Side-chain swaps in an antibody Fv against a Lar family protein

The target is a bacterial restriction alleviation protein of the Lar family.

Target sequence: MEIYEMIDLQDCPRCFGPSILEEEDHSYYVMCMDCGCQSAPFSFKNDEDRLDAARRTAELWNTGKVIYTGRTE

Starting Fv, with the heavy chain (HC) and light chain (LC) each numbered sequentially: VH: QVQLQESGPGLVKPSETLSLTCTVSGFLSKKSKWHWVRQAPGKGLEWLGVIELSGTTDYNTPFTSRLTISVDTSKNQFSLKLSSVTAADTAVYYCAREFRYIFDHWGQGTLVTVSS VL: EIVLTQSPDFQSVTPKEKVTITCRASQSISFYFHWYQQKPDQSPKLLIKHANKLVSGIPSRFSGSGSGTDFTLTINSLEAEDAATYYCQQSRDYPWTFGQGTKLEIK

In silico complex, binder last:
Amino acid sequence: MEIYEMIDLQDCPRCFGPSILEEEDHSYYVMCMDCGCQSAPFSFKNDEDRLDAARRTAELWNTGKVIYTGRTE
Amino acid sequence: QVQLQESGPGLVKPSETLSLTCTVSGFLSKKSKWHWVRQAPGKGLEWLGVIELSGTTDYNTPFTSRLTISVDTSKNQFSLKLSSVTAADTAVYYCAREFRYIFDHWGQGTLVTVSS
Amino acid sequence: EIVLTQSPDFQSVTPKEKVTITCRASQSISFYFHWYQQKPDQSPKLLIKHANKLVSGIPSRFSGSGSGTDFTLTINSLEAEDAATYYCQQSRDYPWTFGQGTKLEIK
């Protein structure tokens, strides 16, 4: 079962658009496809830590804690 | 790791039904959607349609009367049937997995030629 | 239906130079925008997802920018292996659509 199958994500806390779990630089974060808001990333060192990192960033997102607006023009 | 493989006849006669199967090795995620895309020789990519594991489909407008996409979860397969084919349906047909709005896995593609 | 228009249709480029390919959507598609590379007799390969996110395993000379309606794929210091056809794609609304493609050749 893939990490993204183990994680439930609420819609974007800012614009209510769809959200996705992303991986970058050995970290997981959540982003909104409509407005680009993002949660704080959580790093993992190996495959055993991946689920914990994903759960931590999802918890921030699901409780409305965003750190980027996605406006990067 | 997910892999997709198209199979089916490479030659189909005009007016008949083109029938292809995509076999998925690995997990059939409920969060993924399963697409067919084709490419006529020397031409661009054309989206045909999508199916969810629930059976819900959406088809590209020109194909709504001729196209059927179906899924068989017991066999890890999804299929395409395109009726009343003409030479214009000659193309390489790809199956693809969508996860969260992107095609992250593609089959190798299979050429189907429509000819007498 | 959302139309994607790429520019240019074709470009012949000297190795190590910078290449820019643009794609314009007929209406706003936010970050539902992706770039694919296709070499002859191969399936498309995802390069850039969500307008500007480099896919794992893709060389860092590739980058994407833009949101909404105007998008750009950039290849810094072109390599010979980058000769291919490049497609933009939107996933905002069905039917999903592709740009017409940009064929890139090496001089």
């Amino acid at each position: 079962m893939e990490i993204y199958e183990m994680i439930d994500l609420q819609d974007c806390p800012r614009c209510f658009g769809p959200s996705i779990l992303e991986e970058e630089d050995h970290s997981y974060y959540v982003m909104c496809m409509d407005c680009g808001c993002q949660s704080a990333p959580f790093s993992f060192k190996n495959d055993e830590d991946r689920l914990d990192a994903a759960r931590r960033t999802a918890e921030l997102w699901n409780t409305g804690k965003v750190i980027y607006t996605g406006r990067t023009e | 790791q997910v892999q997709l493989q198209e199979s089916g006849p490479g030659l189909v006669k005009p007016s008949e039904t083109l029938s292809l199967t995509c076999t998925v090795s690995g997990f059939l995620s409920k969060k993924s959607k399963w697409h067919w895309v084709r490419q006529a020789p020397g031409k661009g990519l054309e989206w045909l349609g999508v199916i969810e594991l629930s059976g819900t489909t959406d088809y590209n407008t020109p194909f709504t009367s001729r196209l059927t996409i179906s899924v068989d979860t017991s066999k890890n397969q999804f299929s395409l049937k395109l009726s009343s084919v003409t030479a214009a349906d000659t193309a390489v047909y790809y199956c693809a997995r969508e996860f969260r709005y992107i095609f992250d896995h593609w089959g190798q593609g299979t050429l189907v030629t429509v000819s007498s | 239906e959302i139309v994607l228009t790429q520019s240019p249709d074709f470009q012949s480029v000297t190795p190590k130079e910078k290449v820019t390919i643009t794609c314009r959507a007929s209406q706003s598609i936010s970050f539902y925008f992706h770039w694919y590379q296709q070499k002859p007799d191969q399936s498309p390969k995802l390069l850039i997802k969500h307008a500007n996110k480099l896919v794992s395993g893709i060389p860092s000379r590739f980058s994407g920018s833009g949101s909404g309606t105007d998008f750009t794929l950039t290849i810094n210091s072109l390599e010979a292996e980058d000769a291919a056809t490049y497609y933009c794609q939107q996933s905002r609304d069905y039917p999903w659509t592709f740009g017409q493609g940009t064929k890139l050749e090496i001089k």

Nothing here is measured in a lab: every structure and every effect on binding is a computed prediction.

The first variant combines HC F27R in CDR-H1 with LC K49H in the framework, and predicted affinity decreases sharply. In the starting design, HC F27 rests against target E5, and LC K49 forms a salt bridge with target E22. The variant cannot be placed reliably on the target, so its own contacts are unknown. Histidine is shorter than lysine and mostly neutral, which probably costs the salt bridge, but the loss of the HC ring could matter too.

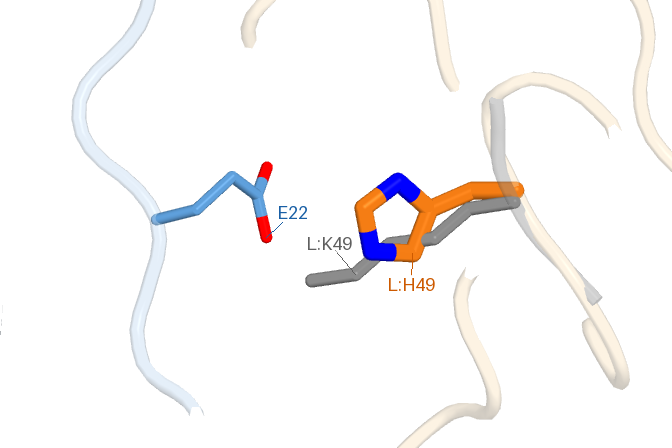
LC K49H is overlaid on the earlier pose near target E22, with the old side chain gray, the new one orange and the target blue. In every panel, a dashed line is a polar contact in that particular model; the text counts only contacts that most of the models share.

Pairing HC F27Y with LC Y32N in CDR-L1 is predicted to impair binding severely. The HC swap only adds a hydroxyl to the ring beside target E5. The LC swap removes a ring that lies against target M33 and D34, along with its hydrogen bond to D34. That looks like the greater disruption, although with simultaneous swaps and no dependable pose the blame cannot be assigned.

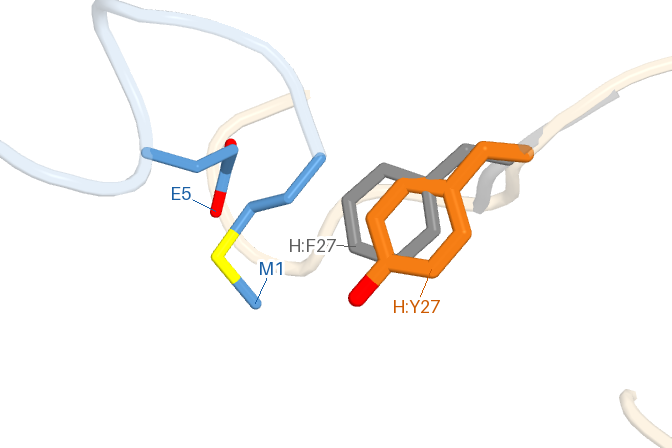
HC F27Y is overlaid on the earlier pose beside target M1 and E5.

With LC F31E alone, in CDR-L1, computed binding goes down steeply. LC F31 sits against target M33 and G36, and its backbone hydrogen-bonds to the backbone of M33. Glutamate could in principle keep a backbone bond, yet the variant finds no convincing position on the target. The ring probably helps to seat the loop, and a negative charge may be unwelcome so near target D34.

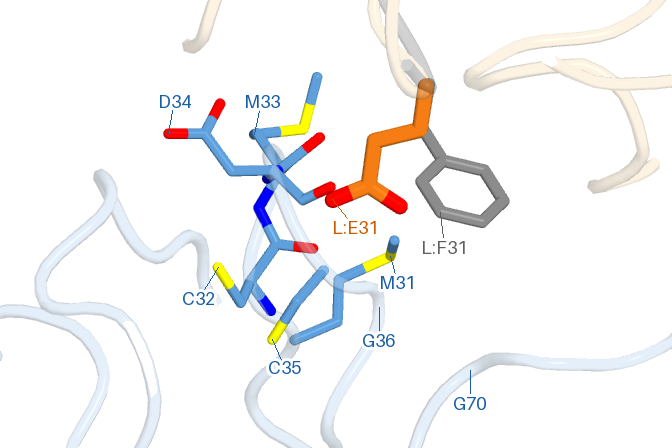
LC F31E is overlaid on the earlier pose among target residues including M33, D34 and G36.

HC F99M in CDR-H3, together with LC Y32S, gives a large predicted loss. HC F99 meets target Y4, and methionine keeps the hydrophobic character but not the flat ring. Serine keeps a hydroxyl at LC position 32 but is probably too short to cover target M33 and D34 as tyrosine does. Either swap could be responsible, and the modelled complex is too uncertain to say which.

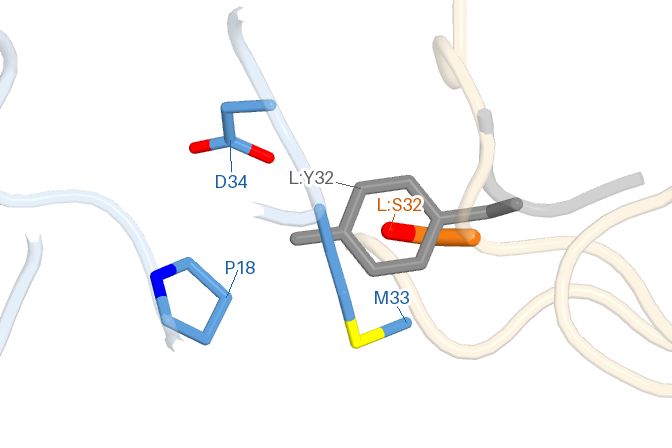
LC Y32S is shown with target P18, M33 and D34.

The next variant carries HC R97Y in CDR-H3 and LC F31M, and its predicted affinity is far lower. HC R97 only grazes target Y4, whereas LC F31 is well seated against target M33 and G36. No reliable pose emerges. A flexible hydrophobic chain may be a poor substitute for the LC ring, though tyrosine at the base of CDR-H3 could also disturb that loop.

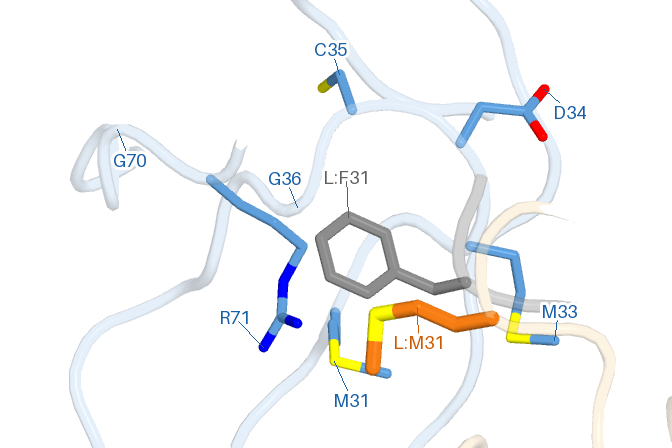
LC F31M is shown with target residues including M31, M33, G36 and R71.

HC Y101V, a single swap in CDR-H3, is predicted to impair binding greatly. The tyrosine spans a hydrophobic patch made of target P18, I20 and M33. Valine is hydrophobic too, but short and branched, so it probably cannot reach across that surface. Its contacts cannot be modelled with confidence, and the starting design remains the best design so far.

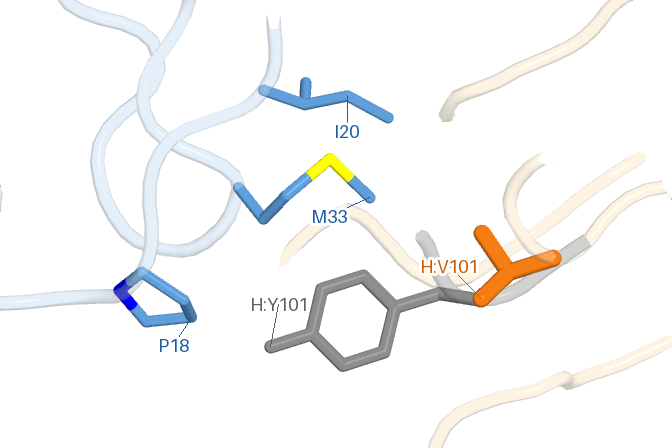
HC Y101V is shown with target P18, I20 and M33.

With LC Y32F, predicted affinity increases. The tyrosine touches target M33 and D34 and hydrogen-bonds to D34, while the phenylalanine lies against target P18 and M33. Target D34 gains a hydrogen bond from LC S30 instead, and elsewhere HC F27 loses touch with target E5. A plausible reading is that, without its hydroxyl, the ring settles onto the hydrophobic patch while a neighbor satisfies the aspartate. Giving up a hydrogen bond can cost little when another donor is close by. This variant becomes the best design so far, and LC F32 is carried forward.

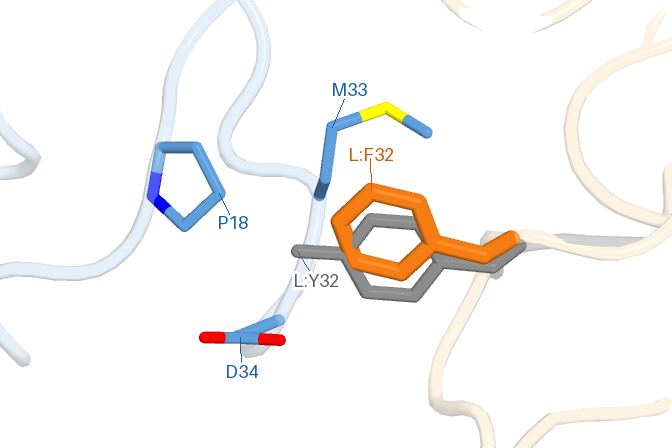
LC Y32F is shown with target P18, M33 and D34.

On that background, LC R92Y in CDR-L3 brings a large predicted loss. In the best design so far, LC R92 forms a salt bridge with target D34. Tyrosine can donate a hydrogen bond but has no positive charge, and the variant has no trustworthy pose. Because the swap is made alone, it suggests that pairing the charge of this aspartate is important.

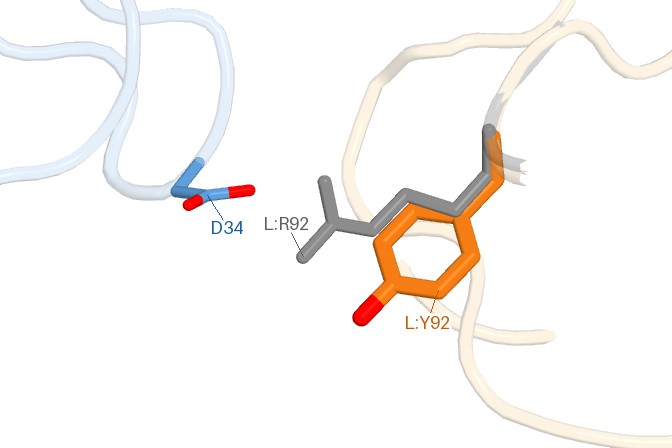
LC R92Y is overlaid on the earlier pose beside target D34.

When LC S30M and LC F31I are made together, computed binding goes far down. Methionine cannot replace the hydrogen bond from LC S30 to target D34. Isoleucine lacks the broad face of LC F31, which now touches target M31, M33, G36 and R71. Both are plausible costs, but the variant cannot be positioned with confidence and the effects cannot be separated.

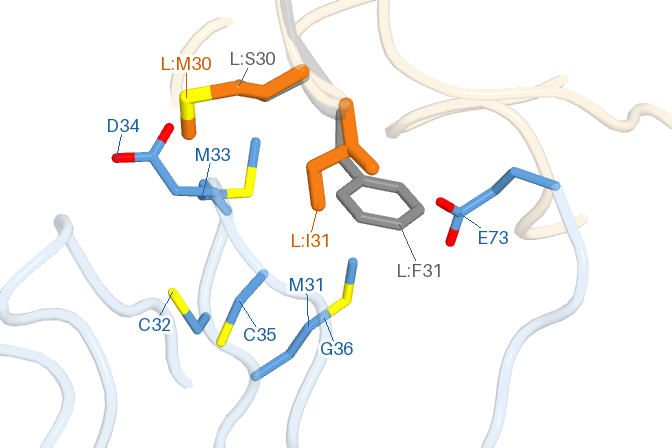
LC S30M and LC F31I are overlaid on the earlier pose near target M31, M33, D34 and G36.

LC F31V by itself also leaves predicted affinity much lower. It removes the same ring from target M31, M33, G36 and R71 while leaving LC S30 intact, and again no clear binding arrangement results. Hydrophobic character alone seems insufficient here. A need for a large, flat side chain would fit this result and those of the glutamate, methionine and isoleucine variants.

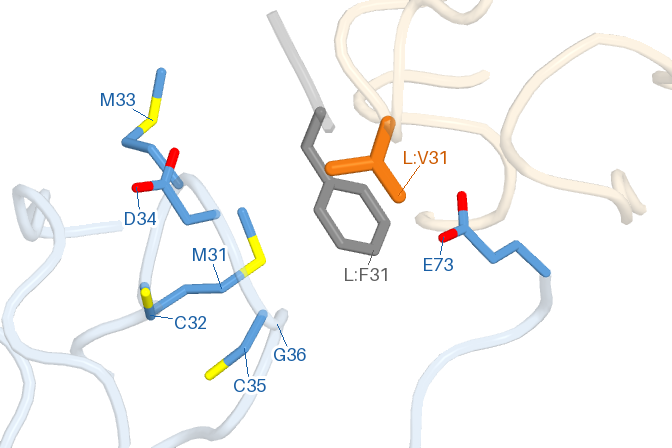
LC F31V is shown with target residues including M31, M33 and G36.

HC K31Y in CDR-H1 is predicted to impair binding. Both side chains lie against target Y4 and E5, but only lysine hydrogen-bonds to the backbone of Y4. The variant still has a defined pose, so the difference can be seen directly: the packing stays and the polar link goes. The likely lesson is that this site favors a flexible, positively charged donor over extra aromatic surface.

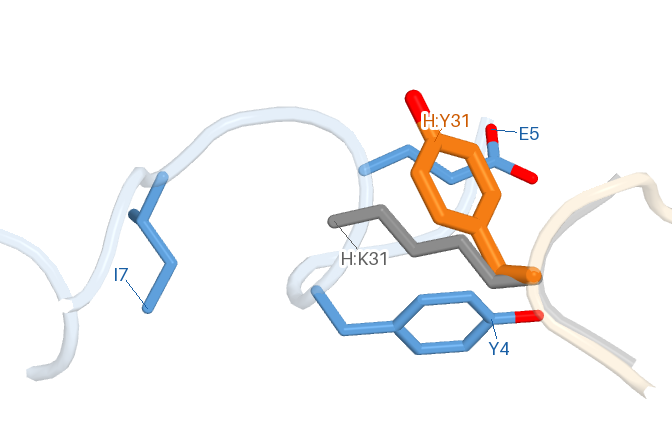
HC K31Y is shown with target Y4, E5 and I7.

Combining HC F99Y with LC F32Y, which restores the original tyrosine, makes predicted affinity decrease. HC Y99 touches target Y4, as phenylalanine does. LC Y32 leaves target P18 and takes back the hydrogen bond to target D34, which LC S30 loses. HC Y101 also loses contact with target I20, while HC F27 regains target E5 and HC R97 gains a hydrogen bond to target Y4. Given the earlier result for LC Y32F, the reversal could explain the decline, leaving the effect of HC F99Y unresolved. Neither swap is kept.

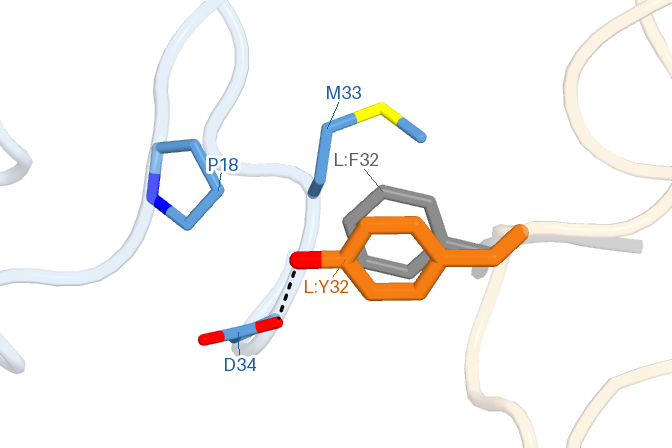
LC F32Y is shown with target P18, M33 and D34.

HC S32Q in CDR-H1, together with LC W96Y in CDR-L3, gives a large predicted gain. HC S32 makes no lasting contact with the target, but the longer glutamine reaches target E5 and hydrogen-bonds to it. Nearby, HC F27 returns to target E5 and HC K31 adds a hydrogen bond to that residue's backbone, while HC R100 shifts its packing from target I20 to Y4. Neither tryptophan nor tyrosine at LC position 96 touches the target consistently. The glutamine offers the more visible explanation, but the LC swap could act indirectly, perhaps by adjusting how the two chains sit together, so the credit belongs to the pair. Both are carried forward in the new best design so far.

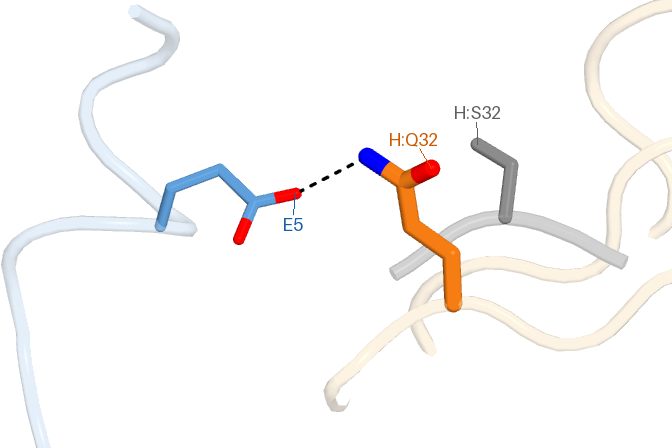
HC S32Q is shown with target E5.

With HC K31E and LC S30V added, computed binding goes down sharply. HC K31 at this stage hydrogen-bonds to the backbone of target Y4, E5 and I7 and forms a salt bridge with target D8. A glutamate side chain cannot donate such bonds and would be expected to repel D8. Valine, meanwhile, has no hydroxyl to offer target D34. The variant has no reliable pose, and either swap or both may be the cause.

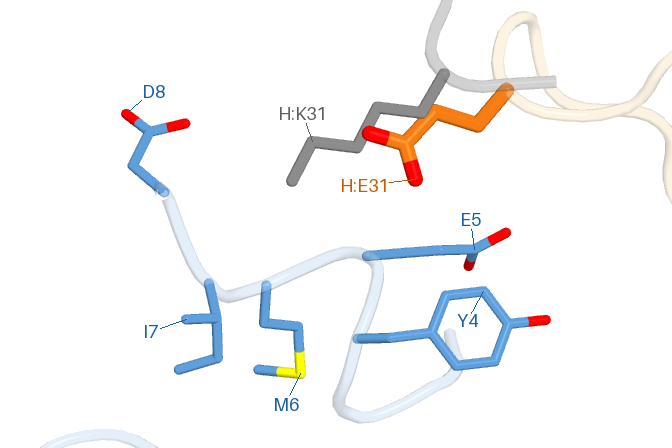
HC K31E is shown with target residues including Y4, E5, I7 and D8.

For LC F31Q with LC K53Y in CDR-L2, predicted affinity is far lower. Glutamine puts a polar group where the ring meets target M33 and G36. Tyrosine removes the lysine that forms a salt bridge with target E24 and a hydrogen bond with target Y29. The new contacts are too uncertain to read. The result agrees with the other swaps of LC F31, so it says little about LC K53 on its own.

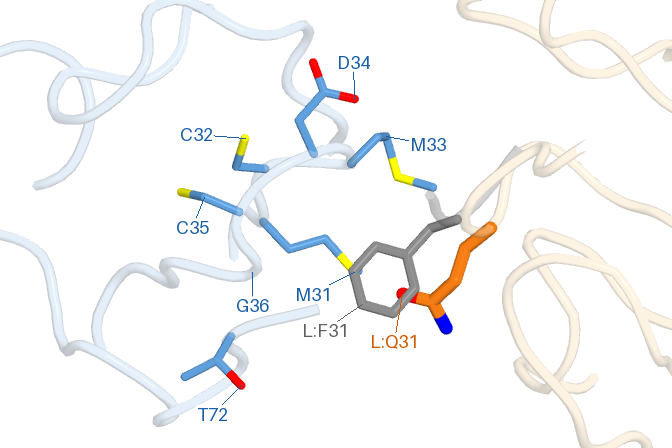
LC F31Q is shown with target residues including M31, M33, D34 and G36.

The best design overall carries HC S32Q, LC Y32F and LC W96Y. Its predicted affinity is much higher than that of the starting design, and its interface is modelled with moderate confidence.

Final Fv: VH: QVQLQESGPGLVKPSETLSLTCTVSGFLSKKQKWHWVRQAPGKGLEWLGVIELSGTTDYNTPFTSRLTISVDTSKNQFSLKLSSVTAADTAVYYCAREFRYIFDHWGQGTLVTVSS VL: EIVLTQSPDFQSVTPKEKVTITCRASQSISFFFHWYQQKPDQSPKLLIKHANKLVSGIPSRFSGSGSGTDFTLTINSLEAEDAATYYCQQSRDYPYTFGQGTKLEIK

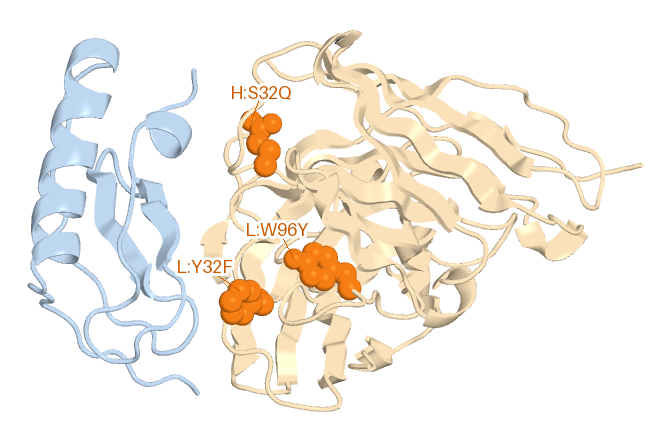
The whole final complex is shown with the target pale blue, the binder pale orange and the side chains that differ from the start as orange spheres.

Against this target, the predictions favor aromatic rings over the hydrophobic surface around target P18, I20 and M33. The clearest cases are LC F31 and HC Y101, where valine alone causes a large predicted loss. At LC position 32, phenylalanine is favored over tyrosine. LC H50 also lies on this surface and HC F99 meets target Y4 and E5, although no variant isolates their contributions.

Around those rings, the predictions favor positive charges and hydrogen-bond donors facing the target's acidic residues. LC R92 and LC S30 pair with target D34, and HC K31 reaches target D8 and the nearby backbone, with single swaps supporting the arginine and the lysine. HC Q32, favored in company with LC Y96, joins HC S29 and HC F27 at target E5. Further modelled salt bridges link HC R97 to target E2, HC R100 and LC K49 to target E22, and LC K53 to target E24, though their individual worth is untested. The swaps to avoid, by these predictions, are those that replace the central rings with smaller, flexible or polar side chains, and those that remove or reverse a positive charge facing the target.